Interviewer: The target is a type II toxin-antitoxin system HicB family antitoxin from Bacillota.

Target sequence: MKKADRYFYPAVFTYESGQEIAVDFPDLKCATSGVNDDDAFLSARELLGCVLYGLEEDGEDIPAPTPLSQVKAQPNERAVLVDVYMPSIRQANINRSVNRTVTLPAWLNAAALEHGINFSQVLQDALKSQLHIG

Starting minibinder: MSRERARQLFEFQFKYSKQEEPLSIYQVRYLLRRLGKDYTNKELREIFKKYMGYDGKITYEVFEKALFEN

Predicted structure:
């Protein structure tokens, strides 16, 4: 599968009294919501990126987007084109933090705590140094 | 994060997405991230294998375990 740098998919925003704004991607069979327009759009963008990244990672076919002009919307709905820039998403998944349990000599742990050492930052810096990164 | 909010978000997918099948693992990953659990697809497959035997059907009970018990 050929990876694209940017994808564009239509989403349907649904407005109902007393409900969060629903956002549905008809081509990808997924949905999210937001408390206002800004939140709904940003949530939709995150959802789109997450789904597309997963499809790329697993080597799955990515469904073609329906052209925005062909998306049918009821009076309480709005069709909105949503895009994602995939290199940023791919890089963020490389950079995600993970938990790692380590064991330290008791005297070293005590000294580090006394000096207010940020264990995670020190470990990250040391690993980057040994790997010749940044 | 309340169990009520987690159930609402999970069930929301079926109300508005015209979803006729269980949620995909990609959607579940997104929902868990939104609720504060950042798993990879590989980690999620291991979790689902542990609780239900993964067959593409992710029930709320399995989702809840991934969120609160793992």
């Amino acid at each position: 599968m050929k990876k694209a740098d940017r994808y564009f998919y239509p989403a349907v925003f649904t407005y109902e009294s007393g409900q969060e704004i629903a956002v549905d991607f008809p081509d990808l069979k997924c949905a999210t919501s937001g408390v206002n327009d800004d939140d709904a759009f940003l949530s939709a963008r995150e959802l789109l990126g997450c789904v597309l990244y997963g499809l790329e990672e697993d080597g799955e076919d990515i469904p073609a987007p329906t052209p925005l002009s062909q998306v049918k919307a009821q009076p309480n709905e709005r069709a909105v084109l949503v895009d994602v820039y995939m290199p940023s998403i791919r890089q963020a998944n490389i950079n995600r933090s993970v938990n790692r349990t380590v064991t330290l000599p008791a005297w070293l742990n005590a000294a580090a705590l006394e000096h207010g050492i940020n264990f995670s930052q020190v470990l990250q810096d040391a690993l980057k140094s040994q790997l010749h990164i940044g | 994060m309340s169990r009520e909010r987690a159930r609402q978000l999970f069930e929301f997918q079926f109300k508005y997405s015209k979803q006729e099948e269980p949620l995909s693992i990609y959607q579940v990953r997104y929902l868990l991230r939104r609720l504060g659990k950042d798993y990879t697809n590989k980690e999620l497959r291991e979790i689902f294998k542990k609780y239900m035997g993964y067959d593409g059907k992710i029930t709320y009970e399995v989702f809840e375990k991934a969120l609160f018990e793992n």

Designer: Every structure, gain, loss and tie described here is computed, not measured.

Interviewer: The first trial is K15L/R45Y. Binder K15 grazes target Q19, and binder R45 forms a salt bridge with target D58. What happens?

Designer: The variant underperforms the starting design in silico, with no reliable placement on the target. Tyrosine cannot replace arginine's charge, which may contribute.

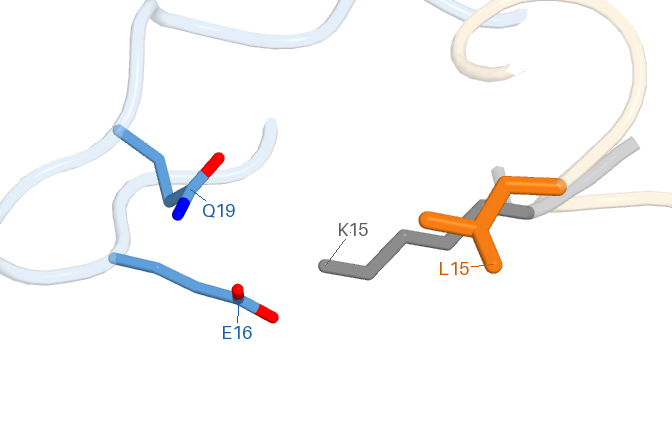
K15L overlaid on the earlier pose near target E16 and Q19, with the old side chain gray, the new orange and target residues blue. Each close-up shows one of several predicted models, with close polar atoms joined by dashes; the text follows the consensus of the predictions, so the two can differ.

Interviewer: What about S17I/Q19V/Y30M/R33K? Binder S17 touches target C30, and binder Q19 brushes target K29. Binder Y30 hydrogen-bonds to target T32 and lies against E46, L47 and C50, while binder R33 pairs with target E46.

Designer: It scores below the start, and its pose is uncertain. Lysine keeps the charge, but methionine gives up a ring and a hydroxyl, a possible cost.

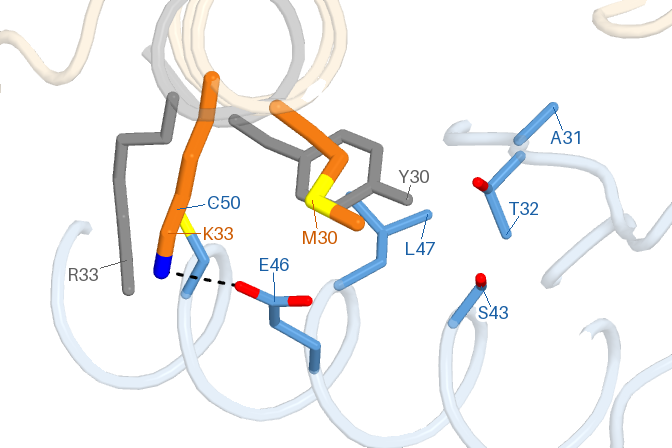
Y30M/R33K beside target T32, E46, L47 and C50.

Interviewer: Next is Q19E/R29L/N41F. Besides binder Q19's light contact, R29 touches target C50 and hydrogen-bonds to N93, and binder N41 hydrogen-bonds to target E57.

Designer: These are predicted to weaken binding, and no dependable pose emerges. Neither leucine nor phenylalanine can make those side-chain hydrogen bonds.

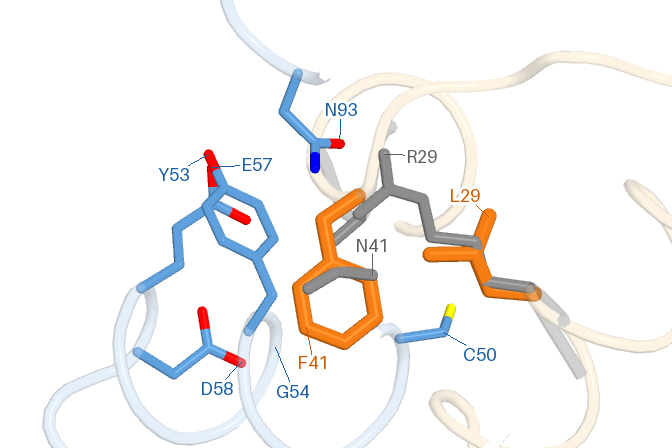
N41F/R29L overlaid on the earlier pose near target C50, E57 and N93.

Interviewer: And R5K/Q13R/Y30R? Binder R5 pairs with target E20, Q13 hydrogen-bonds to target A31's backbone, and Y30 occupies the target's T32/L47/C50 patch.

Designer: That underperforms the start in silico, without a settled pose. Arginine may suit this partly nonpolar patch poorly, though its effect isn't isolated.

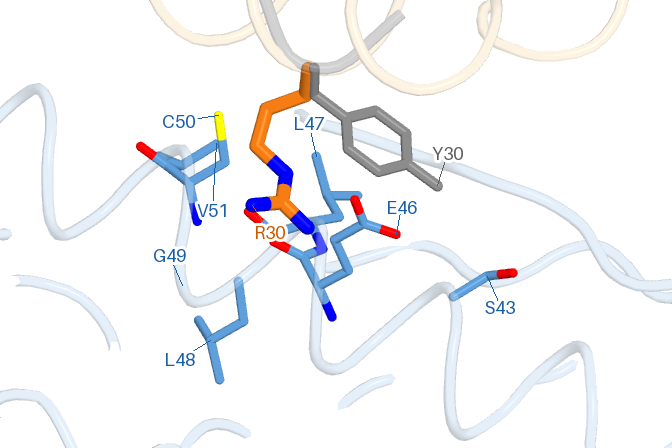
Y30R overlaid on the earlier pose near target E46, L47 and C50.

Interviewer: Take R33N/R34Q/N41Y/R45S. The binder's three arginines pair with target E46, E20 and D58 respectively, and N41 bonds to target E57.

Designer: Predicted binding weakens, and the placement is unresolved. Stripping positive charge from opposite an acidic surface is a plausible cause.

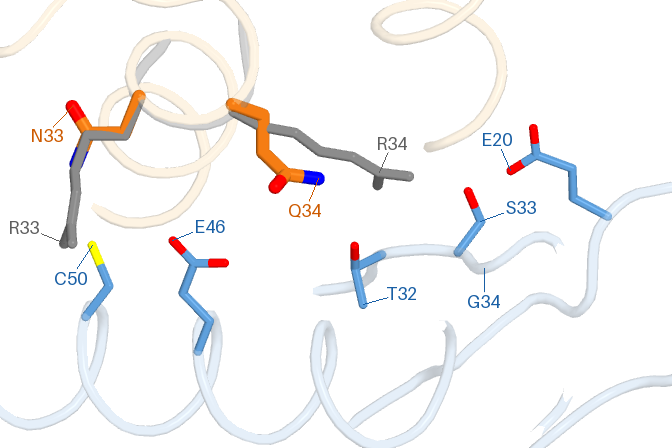
R34Q/R33N near target E20, S33 and E46.

Interviewer: How does K15N/Q27L/Y30L fare? Binder K15 skims target Q19, Q27 rests against target C30, and Y30 bonds to target T32.

Designer: It scores below the start, again with no trustworthy pose. Leucine at binder position 30 keeps nonpolar bulk but cannot supply that hydrogen bond, which may matter.

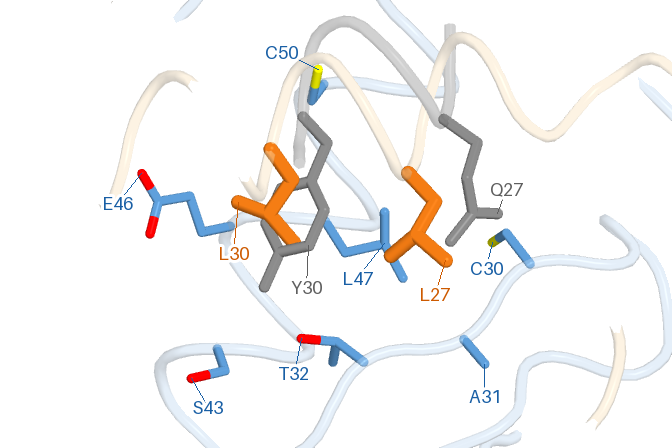
Y30L/Q27L near target C30, T32 and L47.

Interviewer: Now S17I/Q19L/D38N/T40P. Binder S17 and Q19 sit by target C30 and K29. Binder D38 and T40 both meet target R96, D38 through a salt bridge and a backbone hydrogen bond.

Designer: This underperforms in silico and cannot be placed reliably. Asparagine removes the charge, and proline could distort the loop. The start remains the working design.

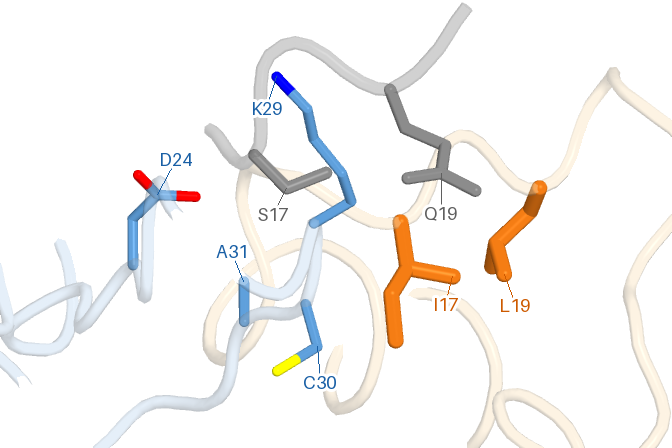
S17I/Q19L overlaid on the earlier pose near target K29 and C30.

Interviewer: What of Q13R/Y30H? Binder Q13 bonds to target A31, and Y30 lies among target T32, E46, L47 and C50.

Designer: It scores far above the start and becomes the working design. Binder H30 keeps those neighbors, hydrogen-bonding to target T32, S43, E46 and the L47 backbone, while binder R13 only skims target K29 and A31. Binder S17 gains a bond to target D24 and R34 a salt bridge to target D39, though Y16 loses target E16 and A22. Histidine's compact ring, with its polar nitrogens, probably fits this mixed patch better.

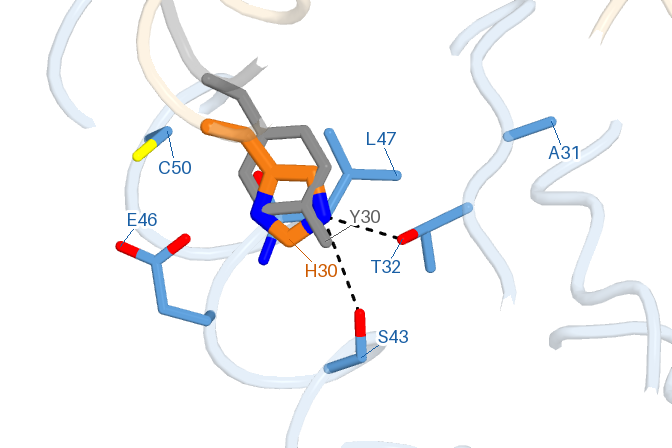
Y30H among target T32, S43, E46, L47 and C50.

Interviewer: Then comes H30Y/T59S/L67I. Binder H30 holds that network, while T59 and L67 have no lasting target contact.

Designer: Binding is predicted to weaken sharply. Tyrosine still bonds to target T32 but loses the bonds to S43, E46 and L47, and binder R34 loses one to target S33. The other substitutions stay off the interface, which points toward histidine without fully isolating it.

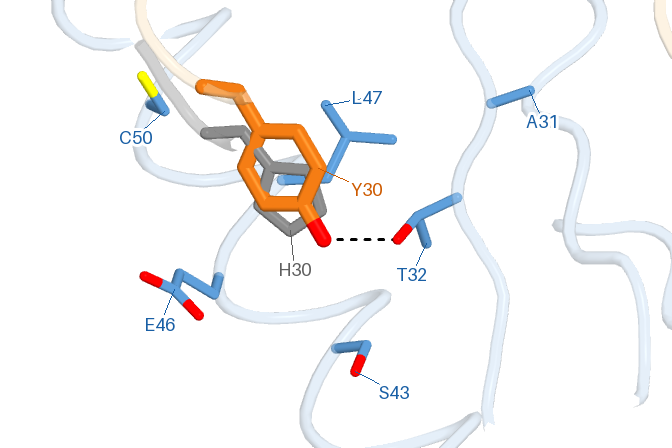
H30Y near target T32, S43, E46 and L47.

Interviewer: And R13Q/M52K? Binder R13 lightly touches target K29 and A31, and M52 makes no steady contact.

Designer: It scores about level with the working design, which stays. Binder Q13 grazes target A31 and T32, and binder S17's bond to target D24 disappears. Arginine seems dispensable here, further suggesting that H30 drove the earlier gain.

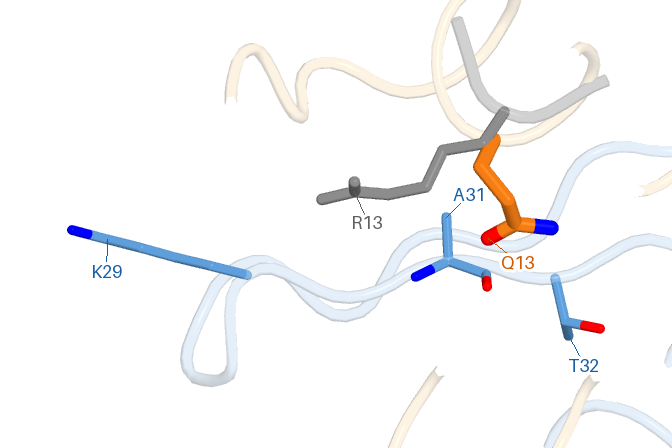
R13Q beside target K29, A31 and T32.

Interviewer: Consider L9V/S17G/Y26R. Binder L9 brushes target S33, and S17 bonds to target D24. Binder Y26 covers target V51, G54 and L55, hydrogen-bonding to D58 and the G54 backbone.

Designer: The variant falls far below the working design in silico, with no credible pose. Arginine may cover that nonpolar surface poorly, and glycine could loosen the binder's first helix.

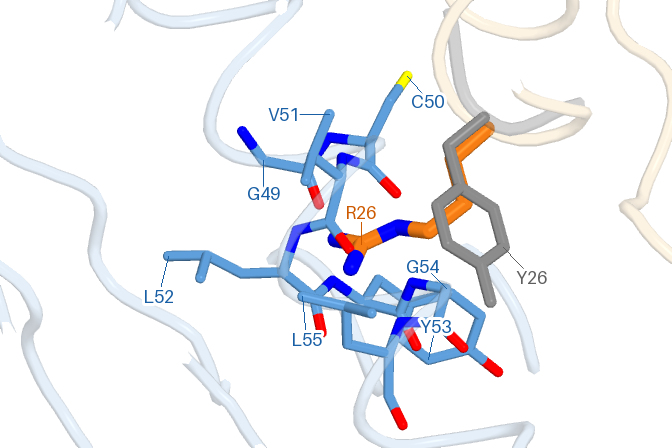
Y26R overlaid on the earlier pose near target V51, G54 and L55.

Interviewer: What about F12Y/R33M/N41R/E46D? Binder F12 lies against target E20, A22 and S33. Binder R33, N41 and E46 engage target E46, E57 and R100 respectively.

Designer: They are predicted to weaken binding greatly, leaving the pose undetermined. Methionine cannot form a salt bridge and aspartate shortens the reach, but the causes can't be separated.

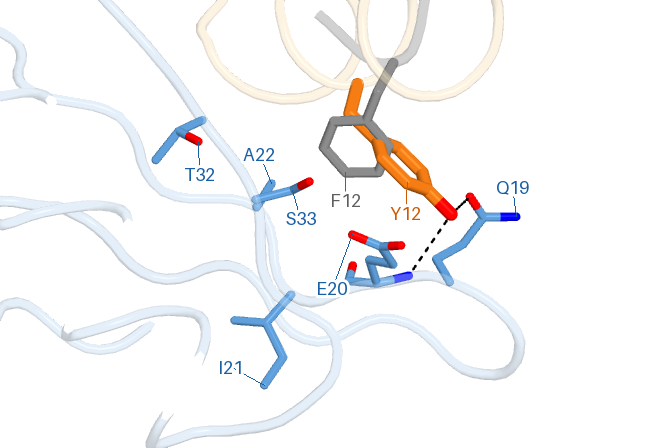
F12Y near target E20, A22 and S33.

Interviewer: Next, Q19E/P22G/Q27V/M52K. Binder Q19 rests on target K29 and C30, and Q27 touches target C30 and bonds to the A31 backbone. Binder P22 and M52 lack steady contacts.

Designer: This outperforms the working design in silico and replaces it. Binder V27 meets target C30 and L47, E19 only grazes target K29, and R13 gains a hydrogen bond to target T32. Binder S17 loses its bond to target D24, and H30 its bond to L47. Valine plausibly suits its nonpolar neighbors, though no substitution earns the credit alone.

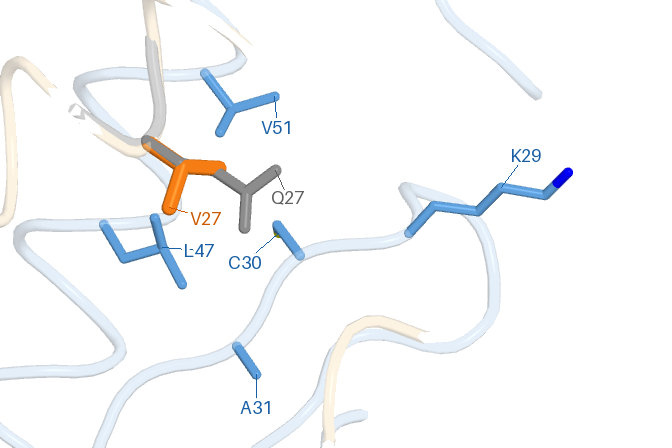
Q27V near target C30, A31 and L47.

Interviewer: How about R5M/R13G/Y16F/R34G? Binder R5 and R34 pair with target E20 and D39, and R13 bonds to target T32. Binder Y16 touches target T14 and A22 and bonds to Q19.

Designer: It scores far below the working design, with no dependable placement. Every replacement removes a polar group that engaged the target, and the glycines may destabilize their helices.

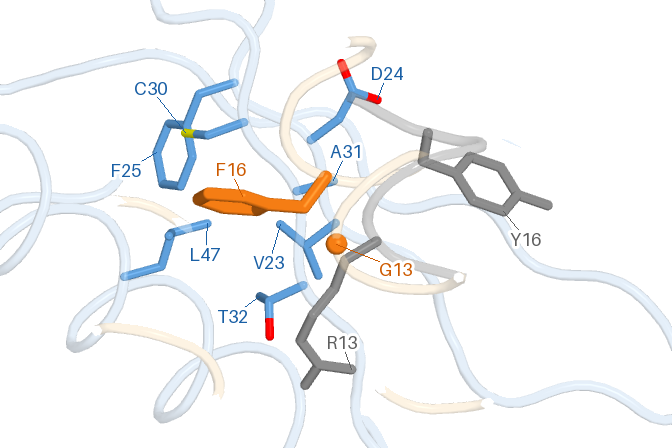
Y16F/R13G overlaid on the earlier pose near target D24, A31 and T32.

Interviewer: And Y16M/R45S? Binder Y16 has those same contacts, and R45 pairs with target D58.

Designer: Predicted binding drops steeply. Binder M16 shifts to target D24 and A31, without the bond to Q19, and binder S45 makes no lasting contact. Either loss could be responsible.

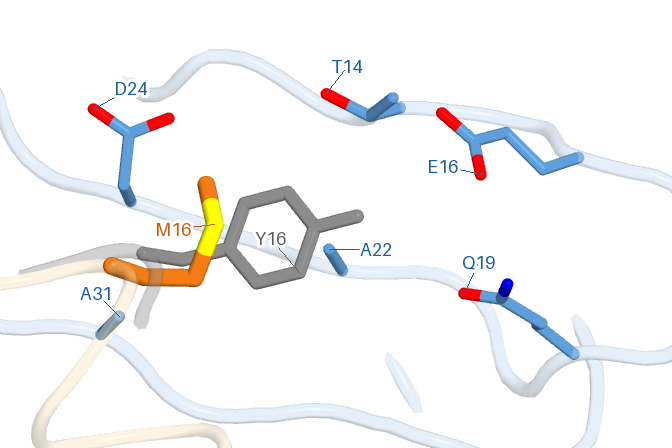
Y16M near target T14, Q19, A22, D24 and A31.

Interviewer: Now K50P/D55S/I58V, all at binder loop positions with no steady target contact.

Designer: It scores above the working design and takes its place. The new residues don't engage the target either, so contacts don't explain the gain. A change in the binder's own loop shape is one possibility.

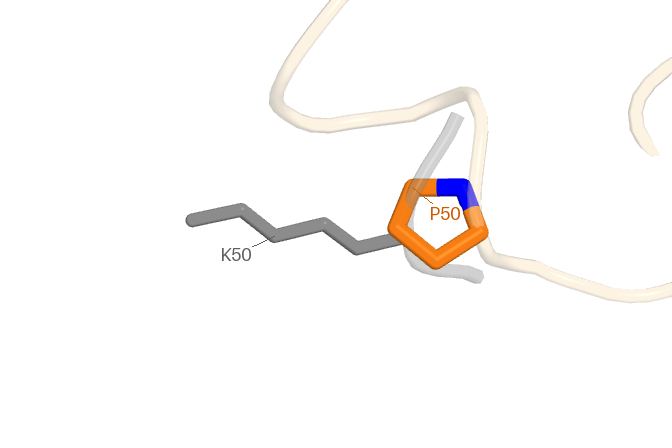
K50P, with no target residue close enough to draw.

Interviewer: What does K18Y/R29M/N41D do? Binder K18 has no steady partner, while R29 and N41 hydrogen-bond to target N93 and E57.

Designer: It underperforms by a wide margin in silico. Binder Y18 reaches target K29, M29 rests against target C50, and D41 just brushes target Y53. Both hydrogen bonds are gone, and aspartate may be repelled by target E57.

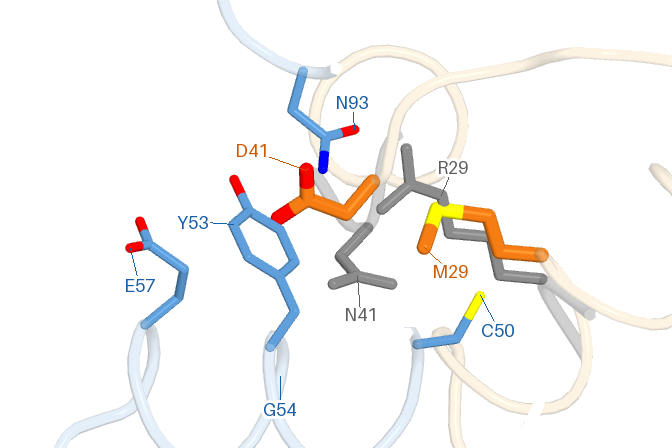
R29M/N41D near target C50, Y53, E57 and N93.

Interviewer: Which design comes out best overall?

Designer: The one carrying Q13R/Y30H, Q19E/P22G/Q27V/M52K and K50P/D55S/I58V. It scores far above the start, with a confidently predicted interface.

Final sequence: MSRERARQLFEFRFKYSKEEEGLSIYVVRHLLRRLGKDYTNKELREIFKPYKGYSGKVTYEVFEKALFEN

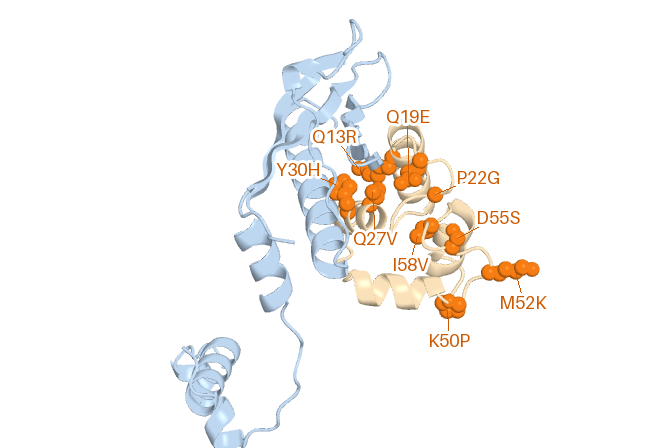
The final complex, with the target pale blue, the binder pale orange and side chains that differ from the start as orange spheres.

Interviewer: So what does this target want from a binder?

Designer: The predictions most clearly favor histidine at binder position 30, bonding to target T32 and E46 while lying against L47 and C50. Around it, the best design keeps aromatic side chains: Y26 over target V51, G54 and L55, and F12 and Y16 by target A22. A small nonpolar residue at binder position 27 appears to suit target C30.

They also favor matched charges, with binder R5, R33, R34 and R45 facing target E20, E46, D39 and D58, and binder E43 facing target R96. Hydrogen-bond donors at binder positions 29 and 41 serve target N93 and E57, while position 13 seems to tolerate glutamine or arginine.

The predictions disfavor removing those charges or donors, replacing the aromatic rings with flexible chains, and putting glycine in the contacting helices. Since substitutions always came in groups, each single-position preference remains an inference.